# Swapping side chains on a minibinder for RsmD

The target is the 16S rRNA (guanine(966)-N(2))-methyltransferase RsmD.

Target sequence: MRIVAGSLKGRSIVAPEGQGTRPTSDRARQAVFNVLEHAAWAEPLEGLRVMDLFAGSGALGFEAISRGAAFALFVETDDEARGAIRENADAYGVMGRTRVHRRSATDLGVRPGSDGEAFDLAFLDPPYRKGLGEQALLRLLEGNWLKPGAVVVFERGSDEPEIDTPGYERLDARDYGAARVLFLRMSPAAG

Starting minibinder: RPLTLEEYDDDEFFAFMLRKLAENGVSLEIQAAQRQRVDNVKAGRGTDEEFDEIVAFYMRIMQ

Every structure and binding effect described here is computed rather than measured.

## 1. What does F16→R do in the binder's first helix?

Result: The design ranks far lower than the starting sequence, which remains the reference. F16 rests against the target's R86, E87, D90 and M95, whereas the arginine version has no reliable docked position. The swap probably costs a broad nonpolar surface while putting positive charge beside R86.

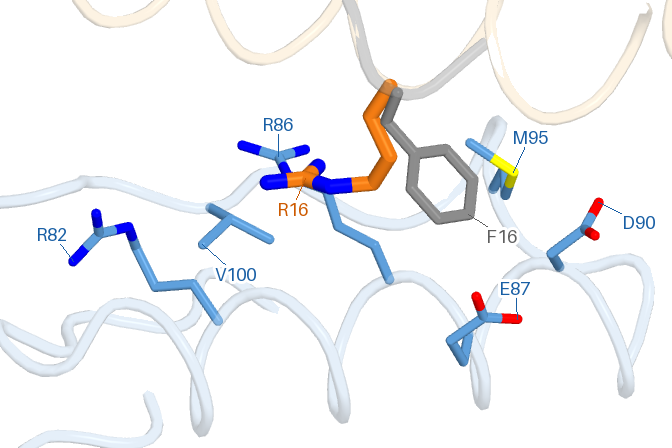
F16→R laid onto the reference pose near target R86, E87, D90 and M95, with the old side chain gray, the new one orange and target residues blue. Each close-up shows one of several predicted models, with close polar atoms joined by dashes; the text goes by what most predictions agree on, which may be fewer bonds.

## 2. How does M59→N fare in helix 3?

Result: Predicted binding is much weaker, and the swap is dropped. The binder's M59 lies against G93 in a target loop, and with asparagine the complex cannot be modelled with confidence. Asparagine's shorter reach and poorer fit to helices may both contribute.

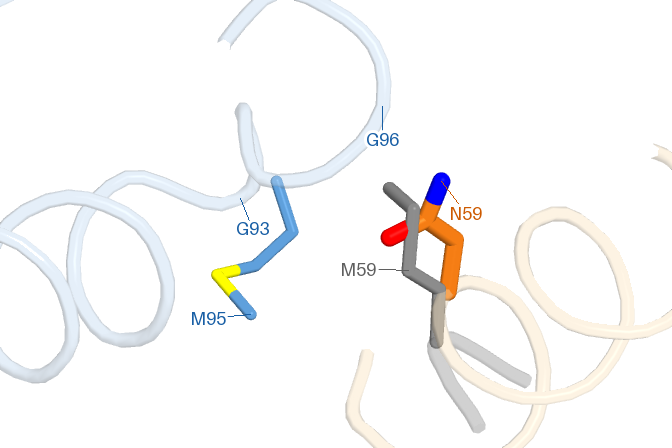
M59→N beside target G93, M95 and G96.

## 3. Does E6→R in helix 1 change the prediction?

Result: The swap is predicted to be neutral and is not kept. The binder's E6 only grazes target S114, while arginine settles against it. Meanwhile, binder M59 gains contact with target M95 and binder Y58 loses it. Tolerating a charge reversal suggests that position 6 is peripheral.

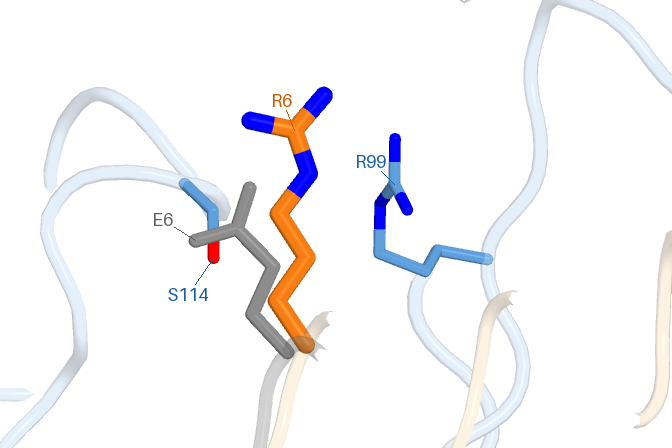
E6→R with target R99 and S114.

## 4. What happens with Y8→E/F13→E in helix 1?

Result: This design ranks far higher and becomes the reference. The binder's Y8 leans on target R102, but E8 has no lasting partner. F13 touches target M95, and E13 keeps that contact while also packing against R86 and forming a salt bridge with it. The pose shifts, bringing binder M17 onto M95 and taking binder M59 off G93.

Extra negative charge plausibly suits this arginine-rich surface, although neither swap is tested alone.

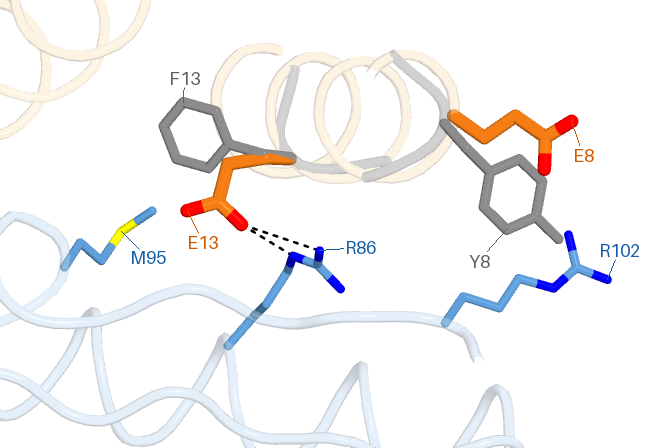
Y8→E/F13→E with target R86, M95 and R102.

## 5. What is the effect of Y58→F in helix 3?

Result: The swap is predicted to weaken binding greatly, so tyrosine stays. Both rings pack against the target's D90 and M95, but only tyrosine has a hydroxyl to hydrogen-bond with D90. Since the packing survives, that bond is the likely reason for the difference.

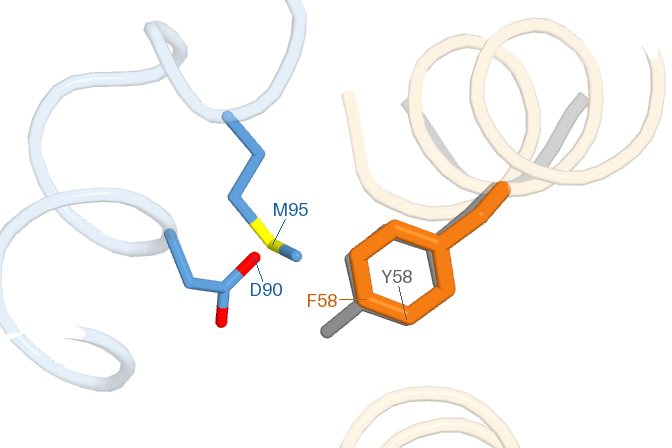
Y58→F beside target D90 and M95.

## 6. How does E12→K/M17→Q/Y58→R compare?

Result: It ranks far below the reference and is discarded. In helix 1, the binder's E12 forms salt bridges with target R82 and R86, despite sitting near the acidic D79, and M17 touches target M95. In helix 3, Y58 bonds to target D90.

With all three replaced, no dependable pose emerges. Lysine could repel the arginines, glutamine is a more polar neighbour for M95, and the tyrosine hydroxyl is gone, but their shares of the loss cannot be separated.

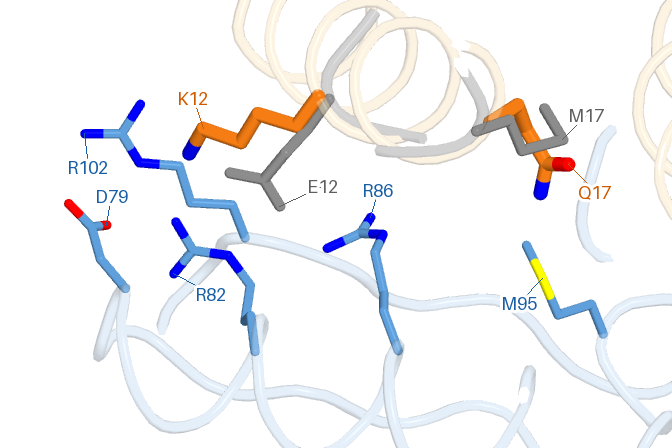
E12→K and M17→Q laid onto the reference pose, with target D79, R82, R86, M95 and R102.

## 7. What comes of E6→D/F51→Q, in helices 1 and 3?

Result: The ranking is essentially unchanged, and the reference stands. Like E6, the binder's D6 touches target P112, and it adds salt bridges to R99 and R103 and a hydrogen bond to S114. However, binder D9 loses its own bridge to R103, and Q51 gives up the packing that F51 has against R99. These changes may cancel, or may each matter little.

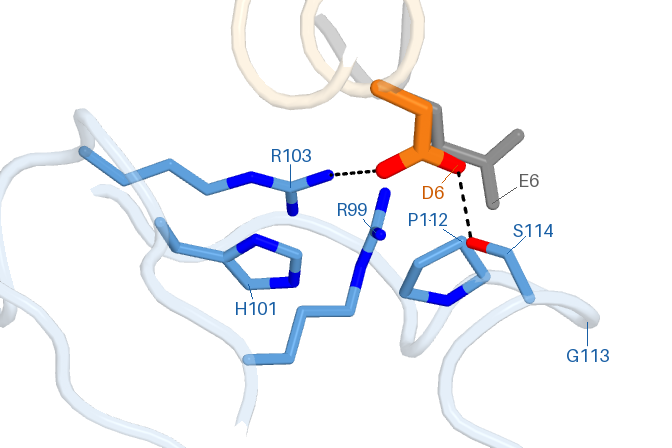
E6→D with target R99, R103, P112 and S114.

## 8. What does E13→P mean for helix 1?

Result: The swap is predicted to be strongly deleterious and is set aside. The binder's E13 touches target M95 and pairs with R86, while the proline design finds no convincing pose. Proline lacks both the charge and the backbone NH needed for helical hydrogen bonding, so it probably distorts the main binding helix too.

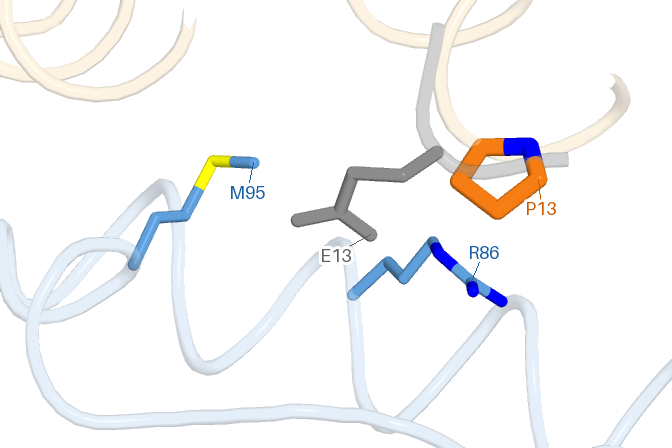
E13→P laid onto the reference pose, beside target R86 and M95.

## 9. Where does D48→R in helix 3 leave the design?

Result: Predicted binding is stronger, and this is the new reference. The binder's D48 touches target S114 and hydrogen-bonds to its backbone. R48 keeps the contact but loses the bond, and brings a positive charge close to target R99. Binder D9 also loses its salt bridge to R103. These contacts do not explain the gain.

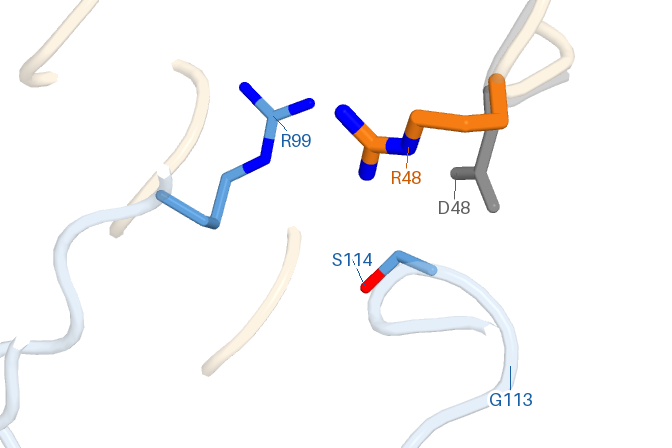
D48→R with target R99, G113 and S114.

## 10. How does L21→Q/M59→E/R60→E turn out?

Result: The design ranks lower and is not carried forward. Binder positions 21, in helix 1, and 60, in helix 3, make no consistent target contact before or after. E59 keeps methionine's packing against target M95 and adds hydrogen bonds to the backbone of V94 and M95. Elsewhere, binder E12 gains a salt bridge to target R102, and binder R48 leaves S114. With mostly added contacts, the interface offers no clear cause.

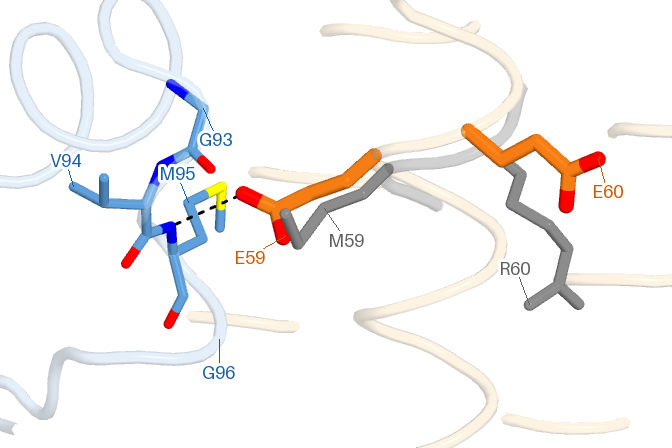
M59→E and R60→E with target G93, V94, M95 and G96.

## 11. What about T47→S/M59→E?

Result: The pair is predicted to be neutral, leaving the reference in place. Binder position 47, in the loop before helix 3, stays clear of the target with either residue. E59 again bonds to the backbone of target V94 and M95, and it touches G93 as well as M95. A carboxylate suits exposed backbone NH groups, but the cost of shedding its water may offset the benefit.

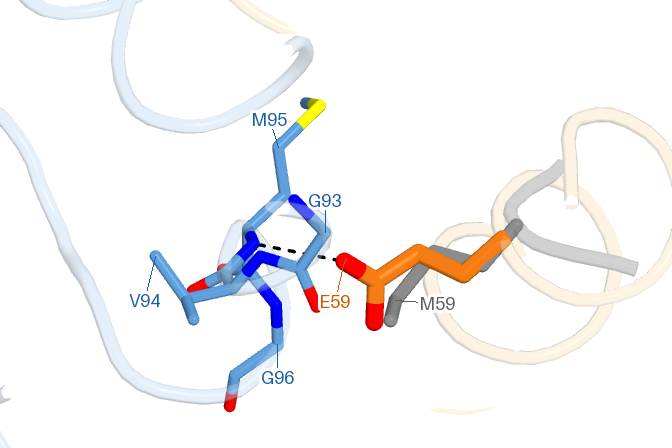
M59→E beside the target loop from G93 to G96.

## 12. How does L5→P/M59→E rank?

Result: It ranks about level with the reference and is not adopted. The binder's P5 packs against target R103 as L5 does, and E59 repeats its backbone bonds to V94 and M95. Binder E6 trades a hydrogen bond with target S114 for a salt bridge with R103, and binder R48 also leaves S114. Proline is probably tolerated here because a helix's first turn does not need its backbone NH.

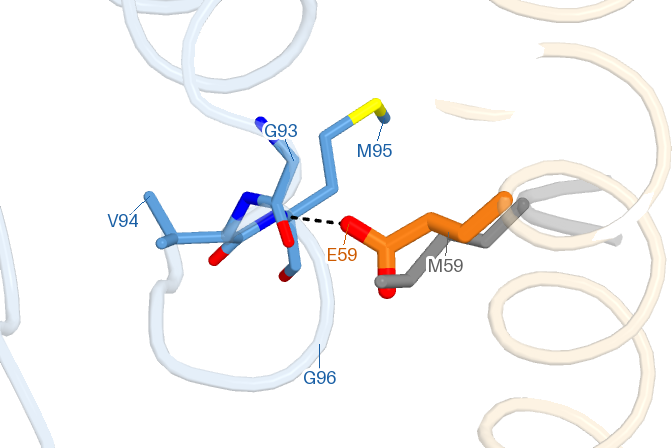
M59→E with target G93, V94, M95 and G96.

## 13. What follows from A43→S/F57→L/M59→E?

Result: The combination is predicted to be beneficial and takes over as the reference. Binder positions 43, in helix 2, and 57, in helix 3, have no regular target partner in either design. E59 retains the packing on target M95 and now hydrogen-bonds to the backbone of V94, M95 and G96, while binder R48 loses contact with S114.

The bond to G96 may help, or the other swaps may adjust the binder's fold. Since M59→E brings no gain in earlier combinations, it cannot take the credit alone.

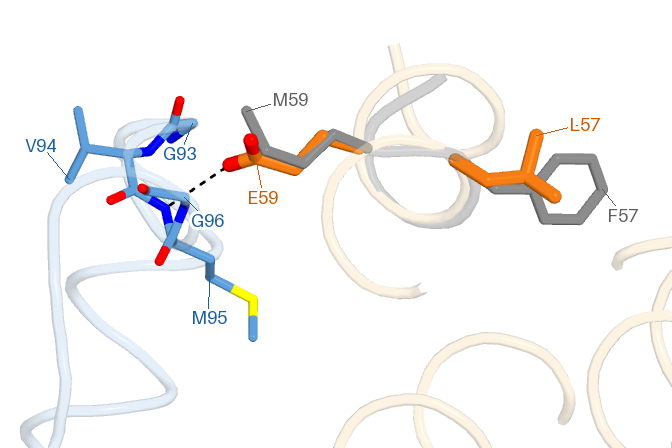
F57→L and M59→E with the target loop from G93 to G96.

## 14. Does F14→L/A33→L, in helices 1 and 2, make a difference?

Result: Predicted binding is weaker, so both swaps are dropped. Neither binder position holds a target contact, before or after. Elsewhere, binder E8 gains a salt bridge to target R102, and binder E23 comes near the like-charged E87. That repulsion or altered packing within the binder could be responsible, but the contacts do not settle it.

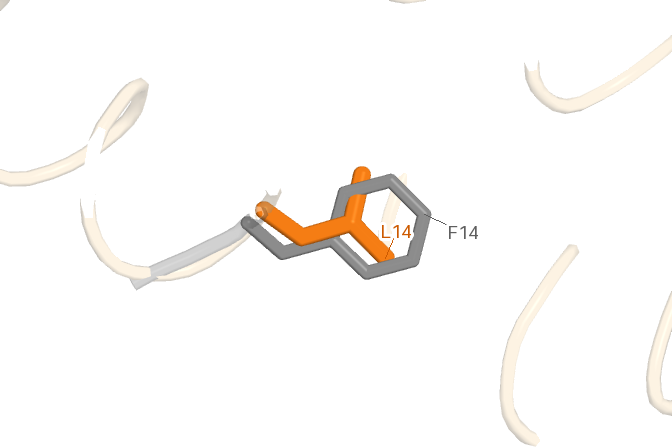
F14→L, with no target residue close enough to draw.

## 15. What do L5→P/L21→Q do together in helix 1?

Result: The design ranks below the reference and is left behind. The binder's L5 packs against target R103, which P5 now only brushes, and position 21 stays off the target. The looser contact might matter, though L21→Q also appears in the lower-ranked design 10.

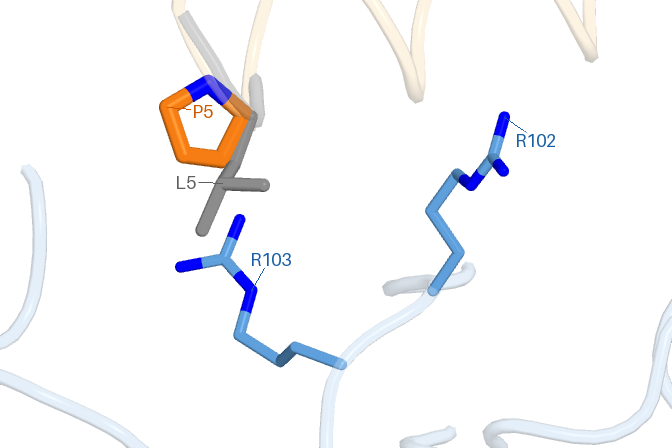
L5→P near target R102 and R103.

## 16. What does L21→Q do alone?

Result: It is predicted to weaken binding, and the reference is retained. Neither side chain at this helix 1 position engages the target steadily, so leucine may instead support the binder's own fold. The swap could therefore account for the losses in designs 10 and 15.

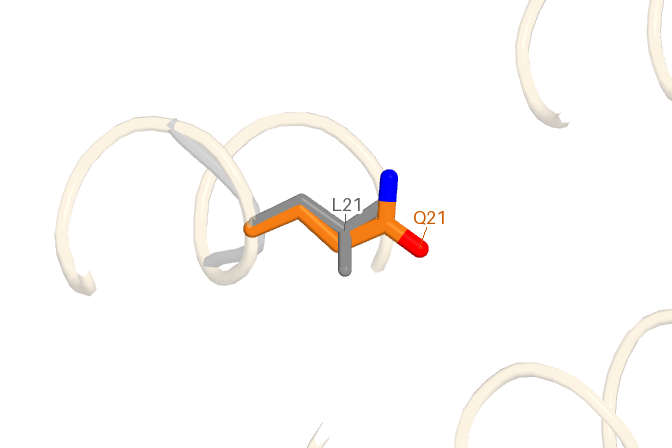
L21→Q, with no target residue near enough to show.

## The best design and what the target wants

Design 13 is the best overall, carrying Y8→E/F13→E/A43→S/D48→R/F57→L/M59→E. It ranks far above the start, and its interface is predicted with confidence.

Final sequence: RPLTLEEEDDDEEFAFMLRKLAENGVSLEIQAAQRQRVDNVKSGRGTREEFDEIVALYERIMQ

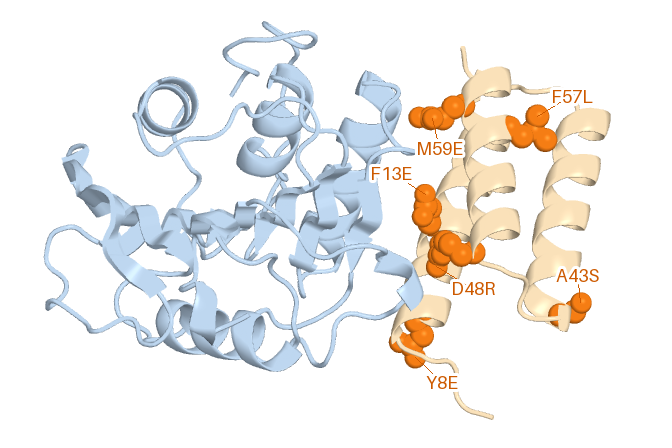
The whole final complex, with the target pale blue, the binder pale orange and side chains that differ from the start as orange spheres.

The predictions favor a binder that surrounds target M95 and matches the charges nearby. Binder F16 and Y58 appear central: a nonpolar ring at 16 covers target R86, E87, D90 and M95, and tyrosine at 58 supplies a hydroxyl for D90. Binder E13, M17 and V55 add packing around M95. Position 59 suits a long side chain, either methionine or a glutamate that reaches the target backbone from V94 to G96.

Along helix 1, the modelled interface pairs binder E12 with target R82 and R86, binder R19 with E87, and binder K20 with E87 and D90. Binder D9 hydrogen-bonds to target H101 and the backbone of R102. The glutamates at binder positions 8 and 13 are favored as a pair, as is arginine at 48 for reasons that remain unclear, while position 6 accepts either charge.

The predictions argue against arginine at binder position 16, proline at 13, phenylalanine at 58 and, at least in the starting pose, asparagine at 59. They also favor keeping L21, even though it makes no lasting contact with the target.